A binder to this site on the molybdopterin synthase sulfur carrier subunit from Alphaproteobacteria must cover a patch of aromatic and aliphatic side chains while holding a C-terminal glycine pair that offers only backbone atoms. All structures and outcomes here are computed rather than measured, so real binding may differ.

Target sequence: MKVLYFSWIKDNIGKNEEDLSLNDNIKTISDLINYLITINENYKKAFSDISIIRFSKNMNLVNIDEMIDNDDEIAFFPPMTGG

Starting antibody Fv, numbered sequentially along each chain: VH: QVQLVQSGAEVKKPGSSVKVSCKASGYTSDEYTVEWVRQAPGQGLEWMGIINVQVGVPDYNQRFKGRVTITADESTSTAYMELSSLRSEDTAVYYCARKDVDSPPEETLWGQGTLVTVSS VL: DIVMTQTPLSLSVTPGQPASISCRSSQSVVDSRGITHLHWYLQKPGQSPQLLIYEASNRASGVPDRFSGSGSGTDFTLKISRVEAEDVGVYYCMQAIETRHTFGQGTKLEIK

Co-folded model of the target and the binder:
Amino acid sequence: MKVLYFSWIKDNIGKNEEDLSLNDNIKTISDLINYLITINENYKKAFSDISIIRFSKNMNLVNIDEMIDNDDEIAFFPPMTGG
Amino acid sequence: QVQLVQSGAEVKKPGSSVKVSCKASGYTSDEYTVEWVRQAPGQGLEWMGIINVQVGVPDYNQRFKGRVTITADESTSTAYMELSSLRSEDTAVYYCARKDVDSPPEETLWGQGTLVTVSS
Amino acid sequence: DIVMTQTPLSLSVTPGQPASISCRSSQSVVDSRGITHLHWYLQKPGQSPQLLIYEASNRASGVPDRFSGSGSGTDFTLKISRVEAEDVGVYYCMQAIETRHTFGQGTKLEIK
């Protein structure tokens, strides 16, 4: 699966994208986040407040319970608060 | 300085589509949002939708879902709003508004507005 | 969607007198960091909306100090201490706590 990071999430993690292979325990975006926060302190910091992070699956805005698989492209980005 | 310039006024027939452009000029950030708001004659402001231009994922007011398409072209710093299946009630001034993701709300810029008139 | 309710919808004020506009949201517009995503706009006749107050109480650049915003949670107030002729227009509150922003109905301010 491809994972994309934007804005301050990207800055914390230090990369704009990475390829991941899901194991059997990762079925939702929530599961993916729980895995990502175990990688290092930068990931943990990036995902410390989920309420200010939005998710997309294959260019569609989704909620944290969305089911994912290894063919998906997942993006993490800030809320679109506009002005 | 960054400015937003919208495409010119349009007169459309019922059942057709309109595509309004919103071009940023001057120095711009890579990460910004563009939102679209309309105002029918004598009415209040109605939010239509938003796009994060770098992410490319739009979100829409459910009242317009299925008829509105919001897109962006980063290479030209231009956002677009297309409204299909036009009706007389879609006659309005259409505004775009842009804010860089990291900027405070006071940095929001508004376009000059585009009058779309739907009549036979 | 979060419903924004403004009162009054219209008000007529003698120059130099105060004015007050209320805005109520159907849900809290305060995020987990304590930031209040409630903004006030003024649309003068024939113009695009302009930001007046952001995050409940901060005046946008160039806005006179006779304008002030207050409130918390779901109840917000815009005050004009001394109304001037240039203040004529329609005032809107807007929530931006969610991606799907919503405006109040607007409050038309006129000079008596």

Each design is compared with the reference, the best design so far, which is initially the starting Fv. The first substitution, heavy-chain Lys99→His, replaces a CDR-H3 residue that lies against target Gly82. Versus the reference, the variant is probably the weaker binder. Its placement is uncertain, but a short, rigid ring may follow the target's tail less well than flexible lysine.

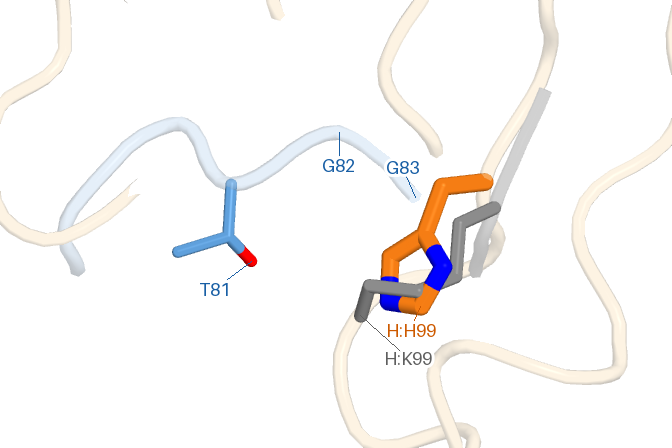
Heavy-chain Lys99→His, with the old side chain in gray, the new one in orange and target Thr81, Gly82 and Gly83 in blue. Here and below, any dashes link polar atoms that lie close in one sampled model; only those that persist from model to model count as bonds in the text.

Heavy-chain Val55→Tyr alters a CDR-H2 contact with target Phe6 and Phe77. With tyrosine, the modelled complex seems more loosely bound. No reliable arrangement emerges, and the ring may be too large for the space beside the phenylalanines.

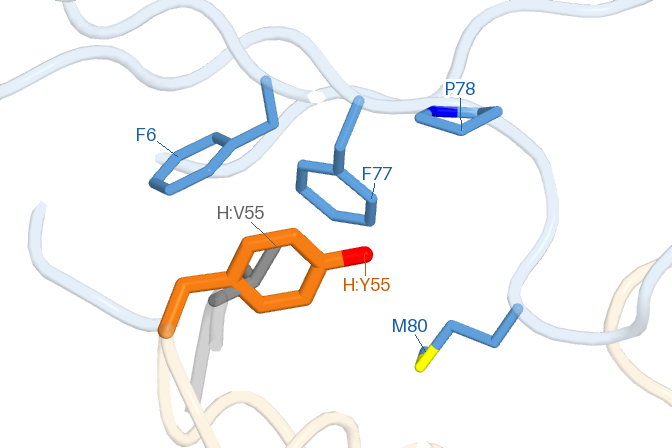
Heavy-chain Val55→Tyr with target Phe6, Phe77, Pro78 and Met80.

Heavy-chain Gly56→Asp adds an acid where CDR-H2 only grazes target Met59. Predicted binding persists essentially unchanged, and the reference stays. Aspartate makes equally little contact, apparently finding no partner for its charge.

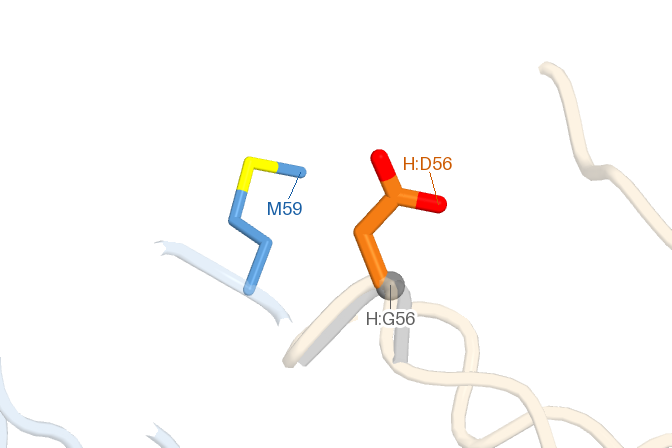
Heavy-chain Gly56→Asp with target Met59.

One design pairs heavy-chain Val57→Leu, at a CDR-H2 contact with target Met59 and Leu61, with light-chain Thr99→Ile, at a CDR-L3 contact with target Met80. According to the structural model, the pair greatly decreases binding. The new contacts are unresolved. Either larger side chain could crowd the interface, and their effects cannot be separated.

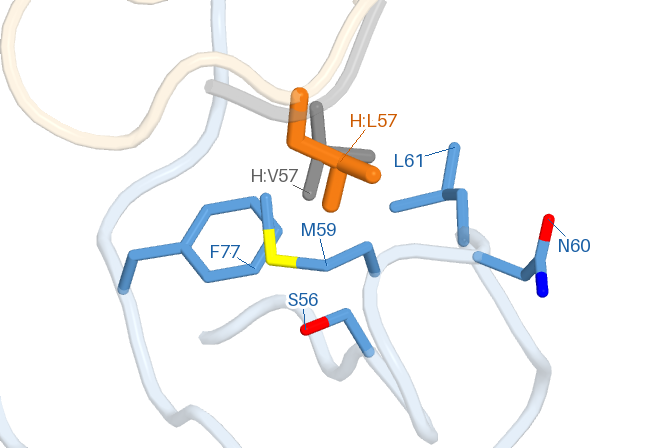
Heavy-chain Val57→Leu, overlaid on the reference pose, with target Ser56, Met59, Asn60, Leu61 and Phe77.

Heavy-chain Ile50→Thr changes a CDR-H2 residue resting against target Met80. The variant is predicted to bind worse. Although its geometry is unclear, the smaller, polar threonine plausibly gives the methionine less hydrophobic cover.

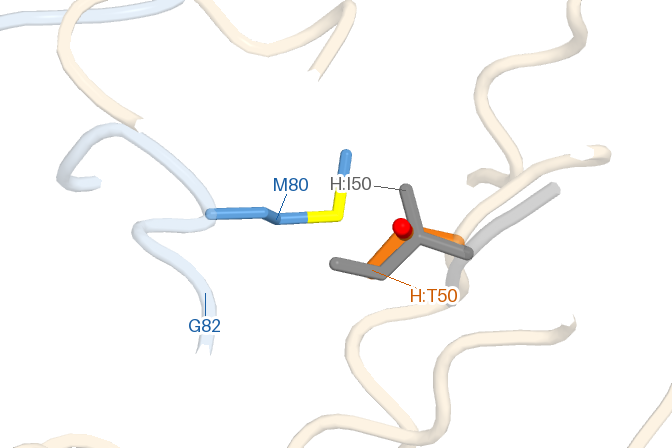
Heavy-chain Ile50→Thr with target Met80 and Gly82.

Heavy-chain Val57→Ile adds one carbon at the contact with target Met59 and Leu61. Versus the reference, this variant is expected to be the weaker binder. It cannot be placed with confidence, but a loss from so conservative a substitution suggests little spare room.

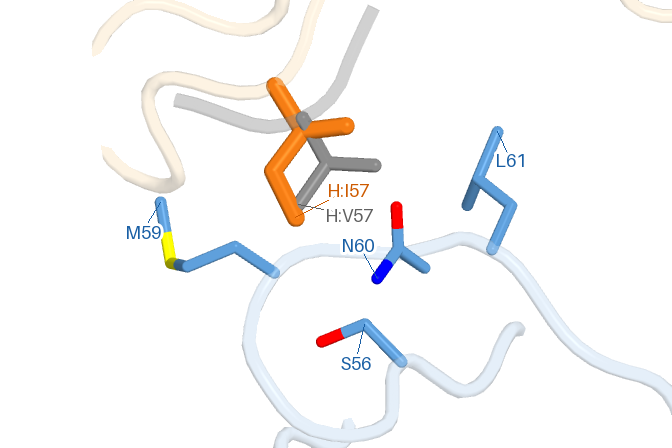
Heavy-chain Val57→Ile with target Ser56, Met59, Asn60 and Leu61.

Heavy-chain Ser103→Pro affects a CDR-H3 residue with no consistent target contact. The modelled complex seems about as tightly bound, and serine is retained. Proline also stays clear of the target. Heavy-chain Lys99 and light-chain His39 gain contact with target Gly83, and light-chain Ala96 with target Thr81, while heavy-chain Thr108 leaves Gly83, apparently for no net benefit.

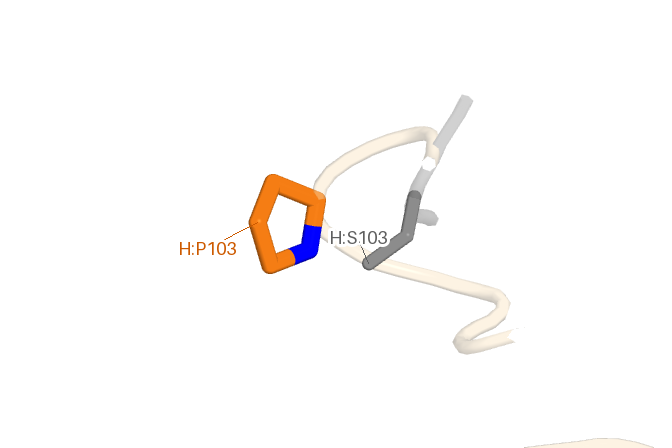
Heavy-chain Ser103→Pro, with the old binder overlaid on the new pose and no target residue close enough to draw.

Light-chain Arg33→Tyr replaces a CDR-L1 residue lying along target Ile52. For this variant, predicted binding deteriorates. Without a dependable structure, the contacts offer no explanation.

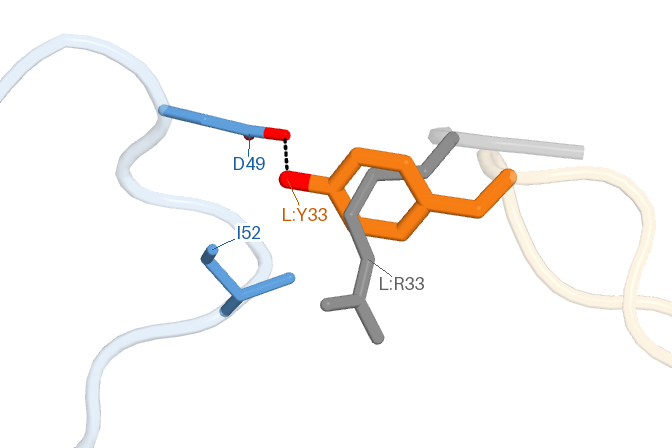
Light-chain Arg33→Tyr with target Asp49 and Ile52.

Heavy-chain Val55→Ala trims the side chain facing target Phe6 and Phe77. According to the structural model, this greatly increases binding, and the design becomes the reference. Alanine still touches both rings, and heavy-chain Glu31 now reaches Phe6 too. Taken with the tyrosine result, this suggests that a small residue lets the antibody settle closer to the aromatic patch.

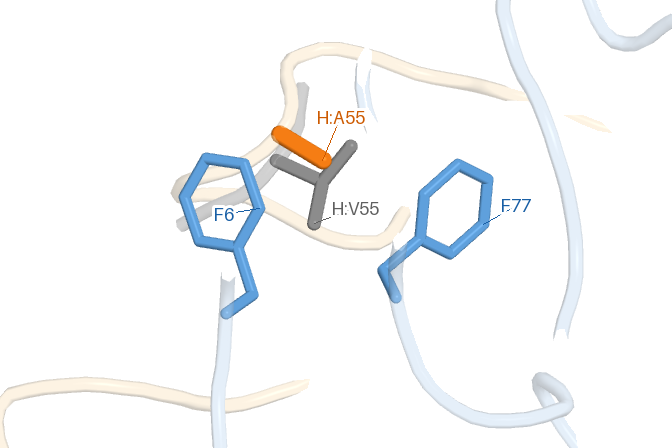
Heavy-chain Val55→Ala with target Phe6 and Phe77.

Light-chain His101→Arg changes a CDR-L3 residue that hydrogen-bonds to the backbone of target Met80 and touches Thr81. The variant is expected to bind worse. Arginine keeps both interactions and reaches target Gly83, and light-chain His37 and Ala96 gain tail contacts, but light-chain Ser32 loses its hydrogen bond to target Asp49. That loss, or the cost of enclosing a long, charged side chain, may outweigh the gains.

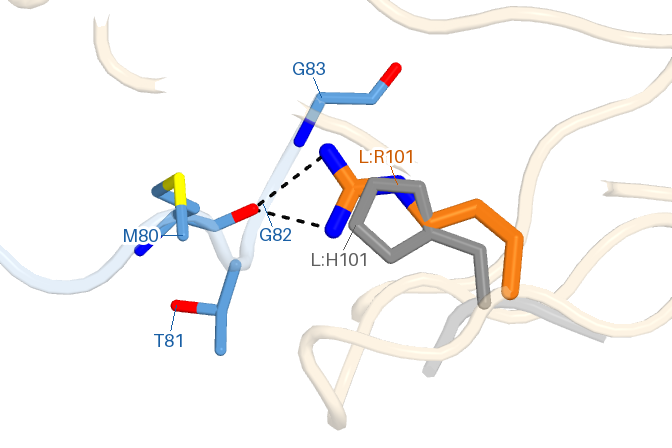
Light-chain His101→Arg with target Met80, Thr81, Gly82 and Gly83.

Heavy-chain Ile50→Met and Pro105→Thr together alter a contact with target Met80 and a CDR-H3 residue that brushes target Gly82. Versus the reference, this is predicted to be a much weaker binder. No clear binding mode is found. Losing either isoleucine's branched shape or proline's restraint on the loop could be responsible.

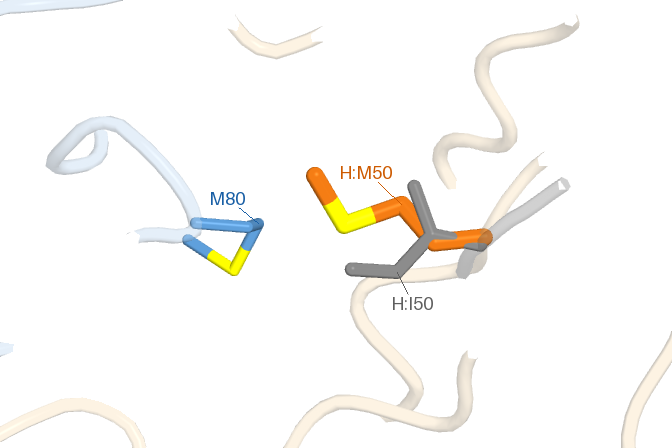
Heavy-chain Ile50→Met with target Met80.

Heavy-chain Pro58→Leu replaces a CDR-H2 residue in marginal contact with target Met59. With leucine, the modelled complex seems far more loosely bound. Its geometry is uncertain, but the size of the loss suggests that proline shapes the loop for neighbours that engage the target.

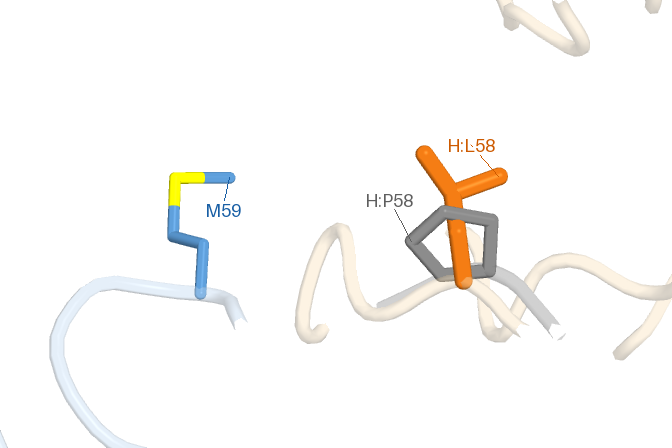
Heavy-chain Pro58→Leu with target Met59.

Light-chain Ala96→Gly removes a methyl group where CDR-L3 meets target Gly82. Predicted binding improves, and the substitution is carried forward. The backbones of the two glycines share a hydrogen bond. Target Gly82 also gains a hydrogen bond from light-chain His101 and a contact with light-chain Met94, while heavy-chain Pro105 meets target Gly83. The vacated space probably lets the tail seat more closely.

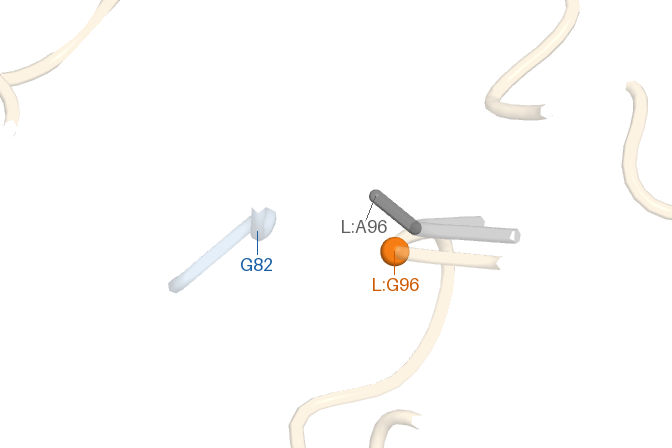
Light-chain Ala96→Gly with target Gly82.

Heavy-chain Gly56→Arg, at the fringe of target Met59, is combined with light-chain Thr99→Ser, at the contact with target Met80. According to the structural model, the pair increases binding, and both enter the reference. Arginine lies against Met59 and forms a salt bridge with target Glu73, while serine preserves the Met80 contact. The bridge, which aspartate could not supply, is a plausible cause, although neither substitution is tested alone.

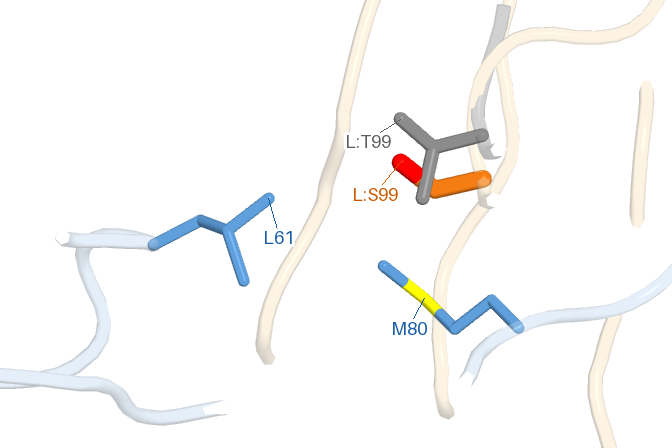
Light-chain Thr99→Ser with target Leu61 and Met80.

Light-chain Glu98→Tyr replaces the CDR-L3 salt-bridge partner of target Arg54. The variant is predicted to bind about equally, so glutamate stays. Tyrosine rests against Arg54, and heavy-chain Glu35 and Lys99 gain hydrogen bonds to target Gly83 and Thr81, respectively. These interactions may offset the lost charge pair.

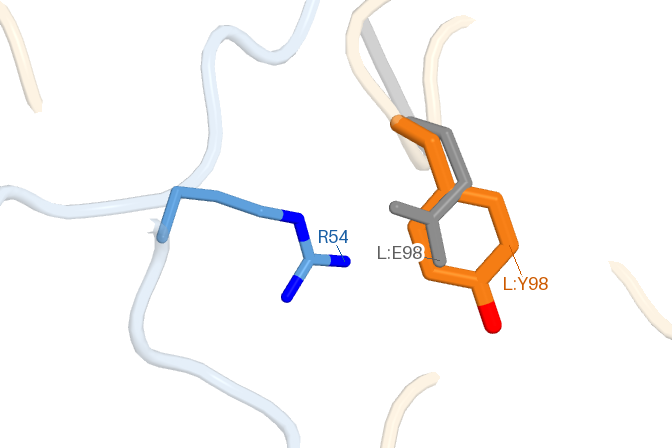
Light-chain Glu98→Tyr with target Arg54.

Heavy-chain Arg56→Trp changes the residue engaging target Met59 and Glu73, and light-chain Ser99→Phe accompanies it at the contact with target Met80. Versus the reference, the variant is expected to be much the weaker binder. Its contacts cannot be assigned reliably. Tryptophan cannot form the salt bridge and phenylalanine may crowd Met80, so either could contribute.

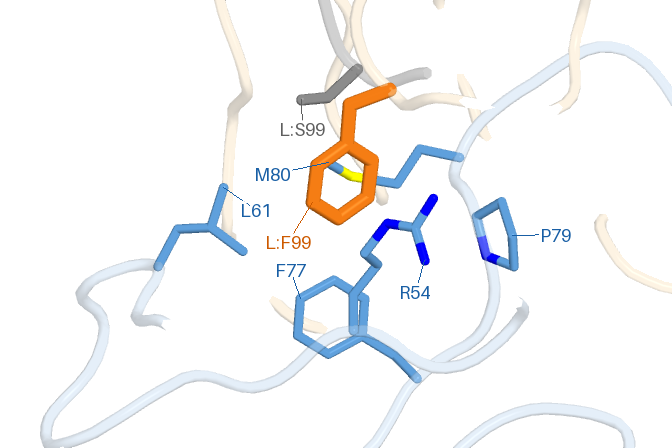
Light-chain Ser99→Phe with target Arg54, Leu61, Phe77, Pro79 and Met80.

Heavy-chain Ala55→Val returns the starting residue to the contact with target Phe6 and Phe77. With valine, the modelled complex seems far more loosely bound. Both rings are still contacted, but heavy-chain Arg56 loses its bridge to target Glu73, and heavy-chain Val57 parts from target Ser56. The extra bulk probably holds this stretch of CDR-H2 away from the surface.

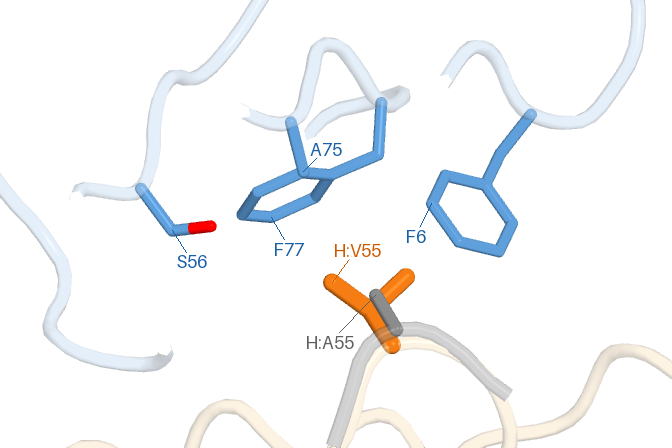
Heavy-chain Ala55→Val with target Phe6, Ser56, Ala75 and Phe77.

Heavy-chain Thr108→Ser alters a CDR-H3 residue that skims target Gly83, while light-chain Ser32→Arg replaces a CDR-L1 residue hydrogen-bonded to target Asp49 and Ser51. Predicted binding remains about the same, and neither is kept. The new serine hydrogen-bonds to the Gly83 backbone, and the arginine holds Ser51 but not Asp49. Heavy-chain Glu35, Lys99 and Asp102 add hydrogen bonds to target Gly83, Thr81 and Trp8, respectively. Such bonds may yield little because they replace bonds to water.

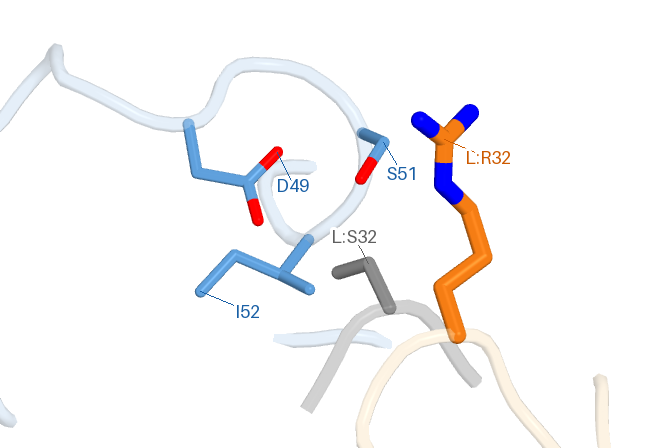
Light-chain Ser32→Arg with target Asp49, Ser51 and Ile52.

The best design overall carries heavy-chain Val55→Ala and Gly56→Arg with light-chain Ala96→Gly and Thr99→Ser. It is predicted to bind far better than the starting Fv, and its interface is modelled with confidence.

Final sequence: VH: QVQLVQSGAEVKKPGSSVKVSCKASGYTSDEYTVEWVRQAPGQGLEWMGIINVQARVPDYNQRFKGRVTITADESTSTAYMELSSLRSEDTAVYYCARKDVDSPPEETLWGQGTLVTVSS VL: DIVMTQTPLSLSVTPGQPASISCRSSQSVVDSRGITHLHWYLQKPGQSPQLLIYEASNRASGVPDRFSGSGSGTDFTLKISRVEAEDVGVYYCMQGIESRHTFGQGTKLEIK

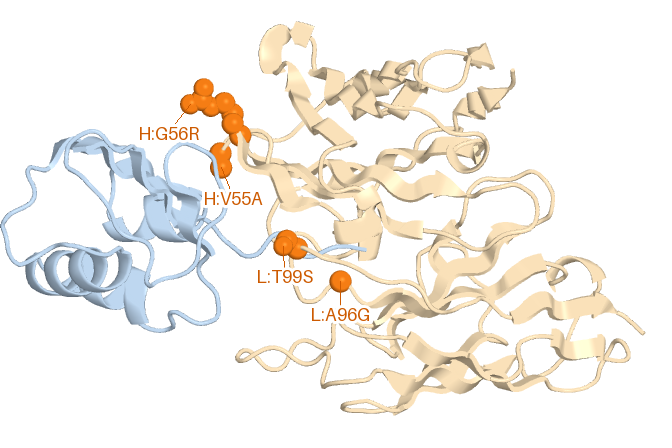
The whole final complex, with the target in pale blue, the binder in pale orange and side chains that differ from the start as orange spheres.

On the target's hydrophobic face, the predictions favor close fit over added bulk. The clearest preference is for a small alanine at heavy-chain 55, against target Phe6 and Phe77. Heavy-chain Val57 suits target Met59 and Leu61, and heavy-chain Ile50 suits target Met80. Arginine at heavy-chain 56, reaching target Glu73, and serine at light-chain 99, beside Met80, are favored as a pair.

At the target's glycine tail, the predictions favor room and backbone hydrogen bonds, provided by light-chain Gly96 and His101, with flexible heavy-chain Lys99 alongside. They disfavor larger residues at heavy-chain 55 and 57, aromatics placed together at heavy-chain 56 and light-chain 99, tyrosine for light-chain Arg33, and leucine for heavy-chain Pro58. Additional polar contacts alone do not reliably improve predicted binding.